The starting design is an 80-residue minibinder that lays two helices and a leading loop against its target, a fungal GAF domain-containing protein.

Target sequence: MVHADSSSFAAGVNKTAAYDQIIEQAEALFDGQRNWVCNTANAASLLWHAYHALPSPSNKVNWAGFYIADPSREHHLILGPFQGKVACQTIQFGKGVCGAAASSRATQLVPDVEKFAGHIACDGDSKSEIVVPIVAEDRVVAIIDIDCAVKNGFDEEDRAKLEKLAVVLASACDW

Starting binder: VPFRLDPEEILIYARAVAEDFAEEYRRRHGSRTRSRRFQRELAAEVRRNTFEVFRVPIQDGGATEAEVEAAVRRAVAEQQ

Computed backbone of the complex, before any changes:
């Protein structure tokens, strides 16, 4: 059984160290576990606690989680495991930041959601967002979606580290 | 490895931008979505947004500028 302190982050941890810990702990948790529900739930917990151990703006993250390709509907995502308030249940490809990431298969780093045309506010308090597609077997199997209550909540280090986590999840799970 | 995008996925995105623009415009101006102002603003926004979102795929060879332009033009035309 995985120890509950896997998602504990030291006070004063810097962003690089927090992400390195996320990835290290995720790889350990995923070893021998291929169920995507389990693995994305643990990943959401790691992300949530890491952000809240960091200084502003990262400690203003108000949602961190996943949407999963809906096997019953082409070009749709459905809500997966997350931390935060209740969210939109479904996302269409092309709609909102999540839909843009799915359609383009590229990370969407949005410093100000009010300037993103077609932004869908599942949480009205969100001001910035980063969405990273998880691609396996030449298709989008899921997305990592993280919202922040202040503008400019995410930077290029968030993008690079979350893209690395996406690669880890793509290979670790049966999708 | 950059994935070659299906042009249909580009069109899905451009269409969504165009539909969202038209809905917001209608909300602010009633149902006057056939004016020259509407057409000009729609075309500008769909192009700007779609090229920004597909910038990385274009750079990486997953899509071409011509494919993105075609999707933009079709999405704009569909809002007639």
């Amino acid at each position: 059984m995985v120890h509950a302190d896997s998602s504990s982050f030291a006070a004063g941890v810097n962003k690089t160290a927090a992400y390195d810990q996320i990835i290290e702990q995720a790889e350990a948790l995923f070893d021998g576990q291929r169920n995507w529900v389990c693995n994305t739930a643990n990943a959401a917990s790691l992300l949530w606690h890491a952000y809240h151990a960091l200084p502003s703006p990262s400690n203003k993250v108000n949602w961190a989680g996943f949407y999963i390709a809906d096997p019953s509907r082409e070009h749709h995502l459905i809500l997966g495991p997350f931390q935060g308030k209740v969210a939109c249940q479904t996302i269409q490809f092309g709609k909102g930041v999540c839909g843009a990431a799915a359609s383009s298969r590229a990370t969407q780093l949005v410093p100000d959601v009010e300037k993103f045309a077609g932004h869908i506010a599942c949480d009205g308090d969100s001001k910035s967002e980063i969405v990273v597609p998880i691609v396996a077997e030449d298709r989008v199997v899921a997305i990592i979606d993280i919202d922040c209550a202040v503008k400019n909540g995410f930077d290029e280090e968030d993008r690079a580290k979350l893209e690395k986590l996406a690669v880890v999840l793509a290979s670790a799970c049966d999708w | 490895v950059p994935f070659r995008l299906d042009p249909e996925e580009i069109l899905i995105y451009a269409r969504a931008v165009a539909e969202d623009f038209a809905e917001e415009y209608r909300r602010r101006h009633g149902s006057r979505t056939r004016s020259r102002r509407f057409q000009r603003e729609l075309a500008a926004e769909v192009r700007r947004n779609t090229f920004e979102v597909f910038r990385v795929p274009i750079q990486d060879g997953g899509a071409t500028e011509a494919e993105v332009e075609a999707a933009v033009r079709r999405a704009v035309a569909e809002q007639q």

On the binder's first helix, Ile12, Tyr13 and Ala16 cover a target patch around Phe93 and Gly94, flanked by salt bridges to the target's Lys95 and Arg105. The second helix rests against the target between Ala100 and Ala106.

All structures and outcomes here are computed, with each substitution's effect inferred from a predicted interface rather than measured. Each candidate modifies the best design so far, the incumbent, and is compared with it.

## Candidate 1: F3P, V53T

The binder's loop residue Phe3 touches target Val135, and second-helix Val53 touches target Ala100. After F3P and V53T, does the binder hold on more or less avidly?

Prediction: Apparently neither, so the incumbent stays. Pro3 still meets target Val135, while the more polar Thr53 only grazes target Ser104 and Gln108.

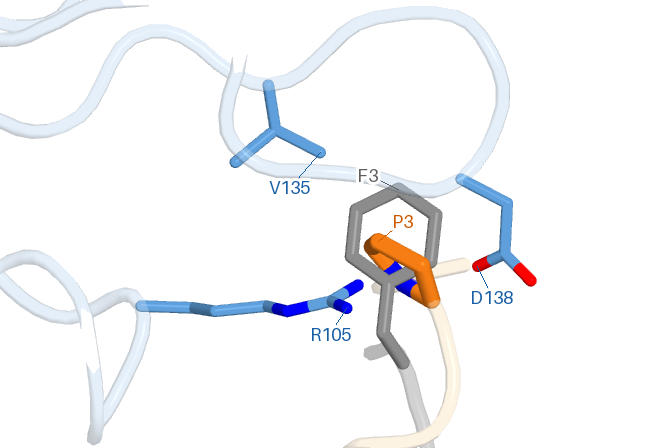
F3P, with the old side chain gray, the new one orange, and target Arg105, Val135 and Asp138 blue. Here and below, any dashes link polar atoms that lie close in one sampled model; the text goes by what most predictions agree on, which may be fewer bonds.

## Candidate 2: F3P

Does F3P alone, replacing the ring that rests on target Val135, disrupt association?

Prediction: No, association is promoted, and F3P is kept. Pro3 now meets target Arg105 and Asp138, perhaps by stiffening the loop. V53T apparently cancels this benefit in the previous candidate.

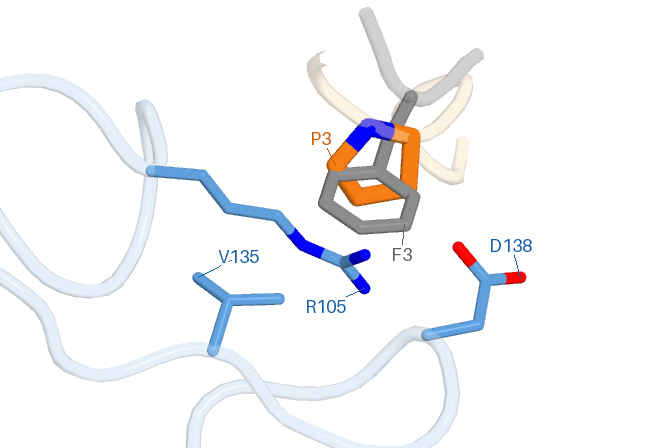
F3P beside target Arg105, Val135 and Asp138.

## Candidate 3: E9F, Y13F

In the first helix, Glu9 touches target His75 and pairs with Arg105, while Tyr13 covers target Gly94 and Ala100. Are E9F and Y13F likely to reinforce the interaction?

Prediction: Yes, likely reinforced, and both carry forward. Phe9 lies against target His75, Phe93 and Ser103, while Phe13 keeps tyrosine's contacts. Aromatic packing plausibly outweighs an exposed salt bridge, though neither substitution is tested alone.

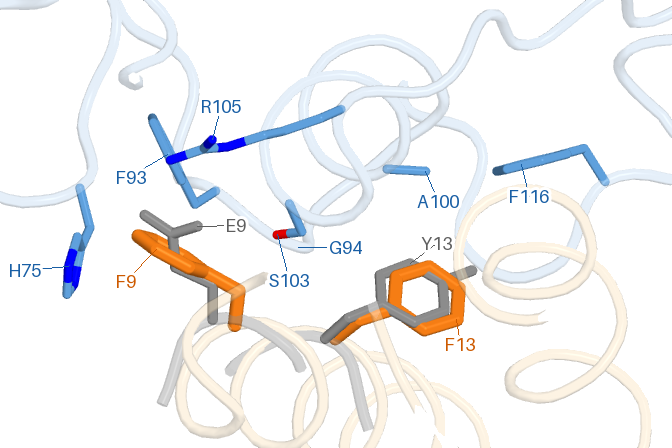
E9F and Y13F near target His75, Phe93, Gly94 and Ala100.

## Candidate 4: N49A, G62R

Second-helix Asn49 grazes target Ala117, and loop residue Gly62 has no lasting partner. Would N49A with G62R be a gain or a loss for binding?

Prediction: A gain, giving a new incumbent. Ala49 remains peripheral, while Arg62 hydrogen-bonds to the backbone of target Ser104, a residue the binder's Pro57 stops touching. That bond may help, as may alanine's preference for helices.

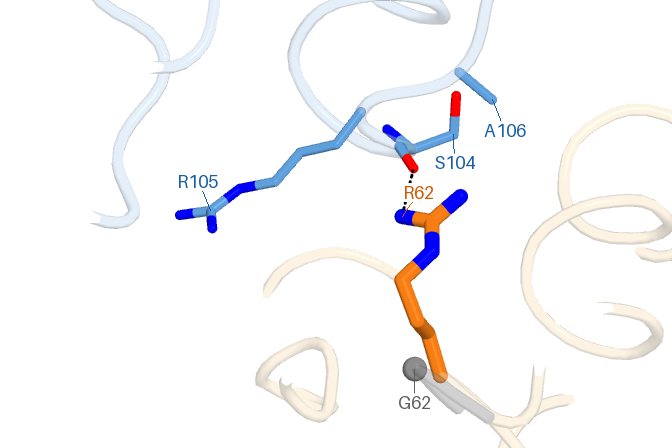
G62R beside target Ser104, Arg105 and Ala106.

## Candidate 5: F54V, R62I

Second-helix Phe54 covers target Ser103 and Ser104, and Arg62 bonds to the latter's backbone. After F54V and R62I, is binding more or less avid?

Prediction: Far less avid, it seems. No reliable binding arrangement emerges, possibly because valine lacks the ring's reach and isoleucine's side chain cannot hydrogen-bond.

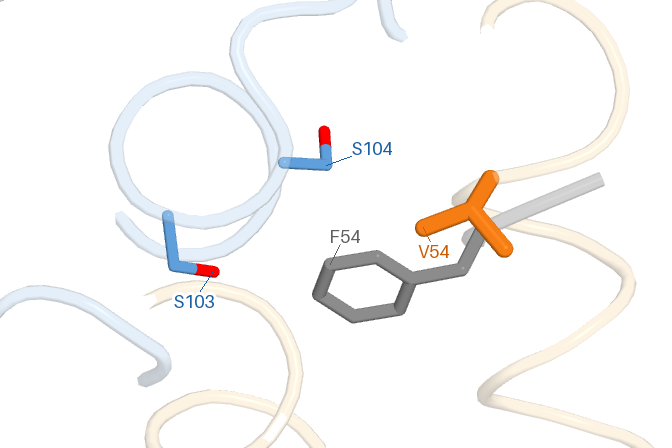
F54V beside target Ser103 and Ser104.

## Candidate 6: F13Y, D20F, F21L

Along the first helix, Phe13 covers target Gly94 and Ala100, Asp20 pairs with target Lys95, and Phe21 makes no consistent contact. Do F13Y, D20F and F21L disrupt association?

Prediction: No, association is promoted, and all three are kept. Tyr13 retains the same partners. Phe20 lies on target Ala117 and Gly118, and that alanine also meets the binder's Val17 and, faintly, Leu21. Covering this small-residue loop with nonpolar side chains may explain the gain. Elsewhere, Pro57 regains target Ser104, and Arg62 shifts its bond to target Arg105's backbone.

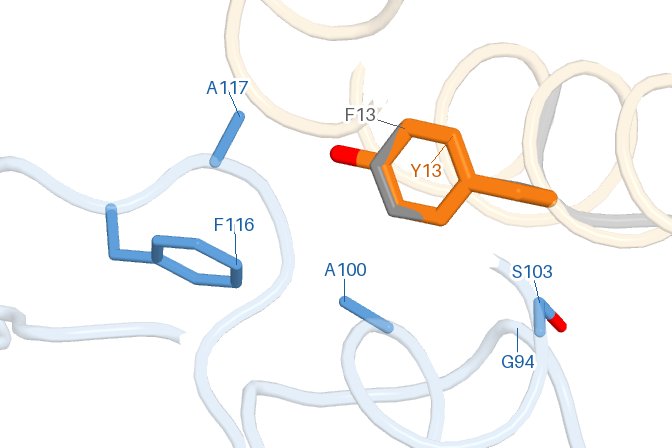
F13Y near target Gly94, Ala100 and Ser103.

## Candidate 7: I12L, F20D

Ile12 sits against target His75 and Phe93, and Phe20 against target Ala117 and Gly118. Are I12L and F20D likely to reinforce the interaction?

Prediction: No, likely undermined. Leu12 loses target Phe93, and Asp20 loses target Ala117 while restoring the Lys95 salt bridge. The charge pair seemingly cannot repay the lost packing.

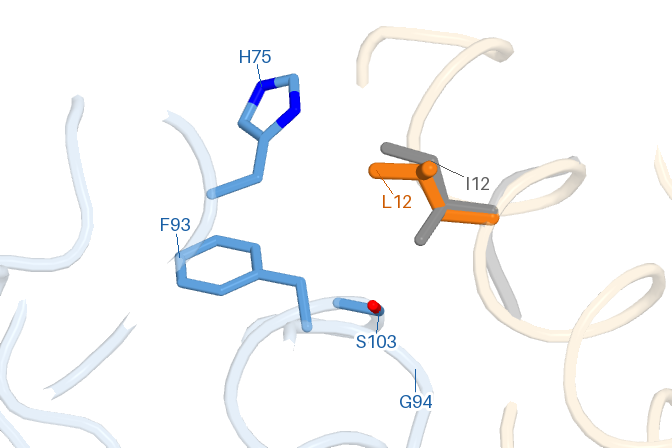
I12L beside target His75 and Phe93.

## Candidate 8: L21K, R48P

Leu21 skims target Ala117, while second-helix Arg48 has no regular target partner. Would L21K with R48P be a gain or a loss?

Prediction: A loss. Contacts at both positions are unchanged, but Val17 leaves target Ala117. Proline may distort the second helix, something the contacts cannot establish.

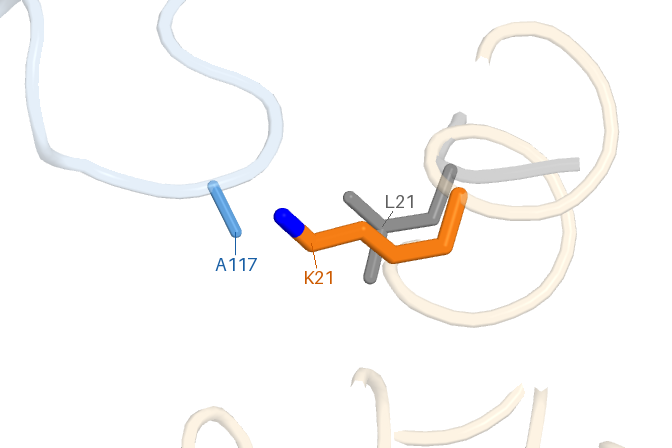
L21K beside target Ala117.

## Candidate 9: Y13S, V53L, V56L

Tyr13 covers target Gly94 and Ala100. On the second helix, Val53 nestles among target Ala100, Gln108 and Phe116, and Val56 brushes target Ala106. After Y13S, V53L and V56L, is binding more or less avid?

Prediction: Much less avid, it seems. Ser13 hydrogen-bonds to target Ser103, Leu53 loses target Gln108, and Leu56 brushes target Thr107. The binder's Val17, Phe54 and Pro57 also lose contacts, suggesting that the altered side-chain sizes unseat both helices.

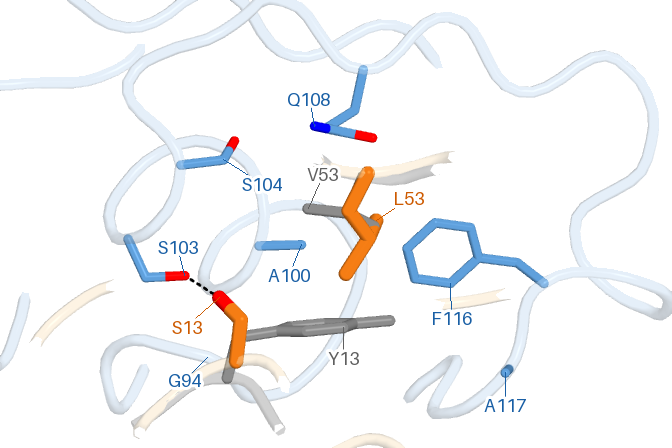
V53L and Y13S near target Gly94, Ala100, Gln108 and Phe116.

## Candidate 10: F20L

Phe20 spans target Ala117 and Gly118. Does F20L disrupt association?

Prediction: Yes, association is disrupted. Leu20 reaches only target Gly118. Being hydrophobic appears insufficient here, and a broad, flat ring probably fits this loop better.

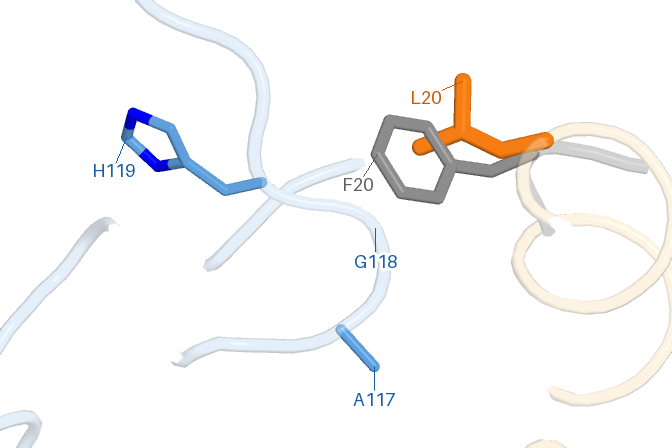
F20L beside target Ala117, Gly118 and His119.

## Candidate 11: V17L, L21F, R62L

Val17 rests on target Ala117, Leu21 grazes it, and Arg62 bonds to target Arg105's backbone. Are V17L, L21F and R62L likely to reinforce the interaction?

Prediction: No, likely severely undermined. The binder cannot be placed with confidence. Crowding on the first helix or losing arginine's hydrogen bond could be responsible.

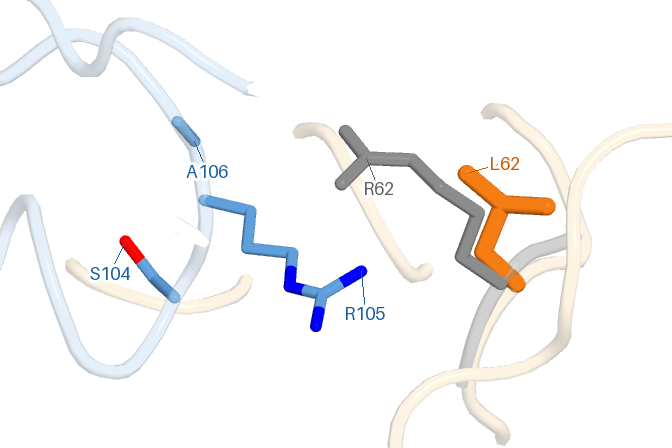
R62L, overlaid on the incumbent's pose, near target Ser104, Arg105 and Ala106.

## Candidate 12: F9Y, I12L

Phe9 and Ile12 share target His75 and Phe93, with Phe9 also reaching target Ser103. Would F9Y with I12L be a gain or a loss?

Prediction: A loss. Tyr9 keeps the ring's partners, but Leu12 again misses target Phe93. That hints that isoleucine's shape matters, although the added hydroxyl could also carry a cost.

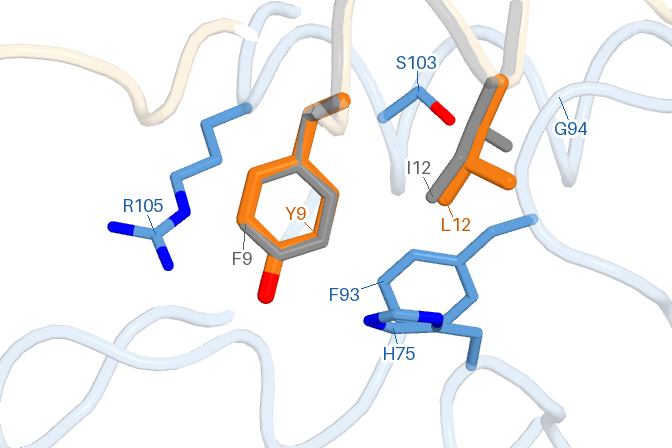
F9Y and I12L near target His75, Phe93 and Ser103.

## Candidate 13: F9Q, F20E

Phe9 covers the target's Phe93 patch, and Phe20 its Ala117 loop. After F9Q and F20E, is binding more or less avid?

Prediction: Less avid, it seems. Gln9 merely skims target Ser103 and Arg105, Glu20 keeps only target Gly118, and the binder's Phe54 and Pro57 lose some packing. Flexible polar side chains probably cover these surfaces poorly.

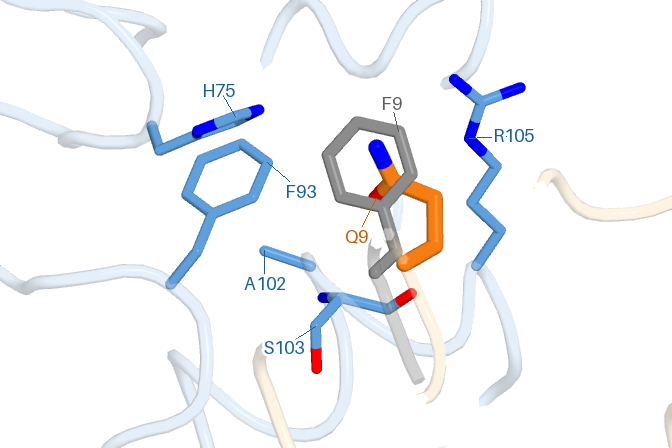
F9Q near target His75, Phe93, Ser103 and Arg105.

## Candidate 14: F54L, R62P

Phe54 lies across target Ser103 and Ser104, while Arg62 bonds to target Arg105's backbone. Do F54L and R62P disrupt association?

Prediction: Yes, severely. With no dependable arrangement, contacts offer no explanation. Lost ring packing, a lost hydrogen bond or a constrained loop could each contribute.

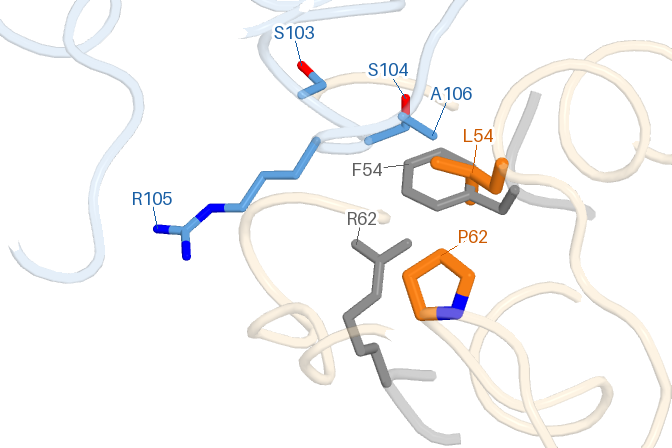
F54L and R62P, overlaid on the incumbent's pose, near target Ser103 through Ala106.

## Candidate 15: A49V, V53N, R62Q

Ala49 grazes target Ala117, Val53 meets target Ala100, Gln108 and Phe116, and Arg62 reaches target Arg105's backbone. Are A49V, V53N and R62Q likely to reinforce the interaction?

Prediction: No, likely greatly undermined, and the binder's placement becomes uncertain. Polar Asn53 in a largely nonpolar niche is one suspect, echoing V53T, but the effects cannot be separated.

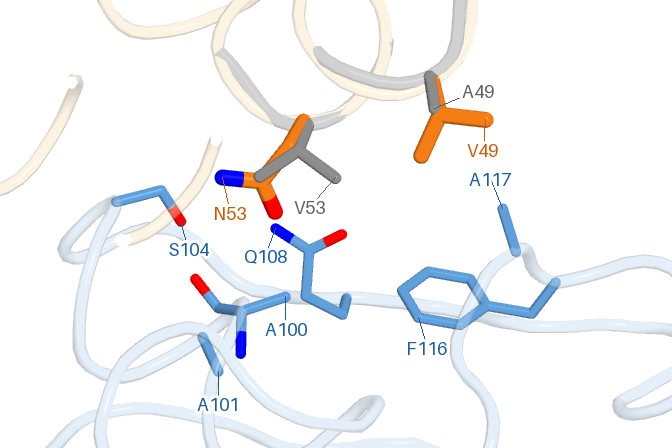
V53N and A49V, overlaid on the incumbent's pose, near target Ala100, Gln108, Phe116 and Ala117.

## Candidate 16: L5T

In the leading loop, Leu5 leans on target Ser104 and Arg105. Would L5T be a gain or a loss?

Prediction: A loss. Thr5 only brushes target Ser104, which the binder's Pro57 no longer touches. Threonine is probably too short, and a new backbone hydrogen bond between Val53 and target Gln108 does not compensate.

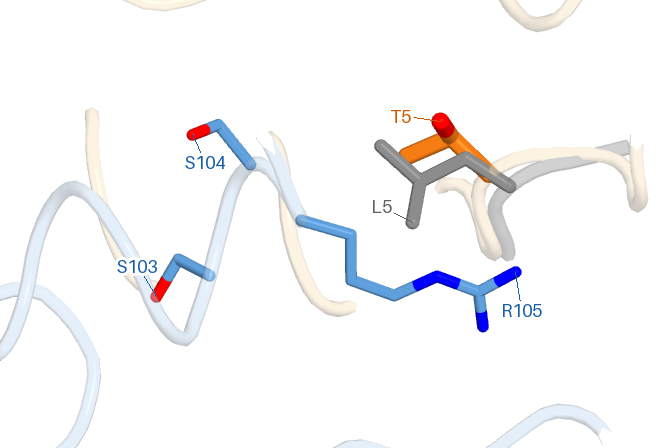
L5T beside target Ser103, Ser104 and Arg105.

## What this target wants

The best design is candidate 6, predicted to bind far better than the start. It carries F3P, E9F, D20F, F21L, N49A and G62R.

Final binder: VPPRLDPEFILIYARAVAEFLAEEYRRRHGSRTRSRRFQRELAAEVRRATFEVFRVPIQDGRATEAEVEAAVRRAVAEQQ

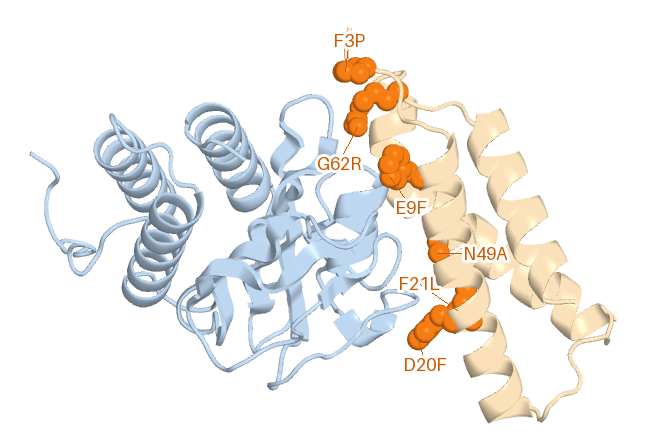
The final complex, with the target pale blue, the binder pale orange, and side chains that differ from the start as orange spheres.

The predictions favor a largely nonpolar face on the first helix: Phe9 and Ile12 against target His75 and Phe93, an aromatic residue at 13 over target Gly94 and Ala100, and Val17 and Phe20 on the target's Ala117 loop. On the second helix, they favor compact Val53 beside target Phe116, with Phe54 and Pro57 around target Ser104. In the binder's loops, they favor Pro3, Leu5 and an Arg62 that reaches the target's backbone.

The evidence is cleanest at binder positions 3, 5 and 20, each changed alone. Every candidate that replaces Arg62 fares far worse, though always alongside other substitutions. The predictions argue against shrinking the interface rings, trading packing for salt bridges, making position 53 polar, or putting proline at position 48.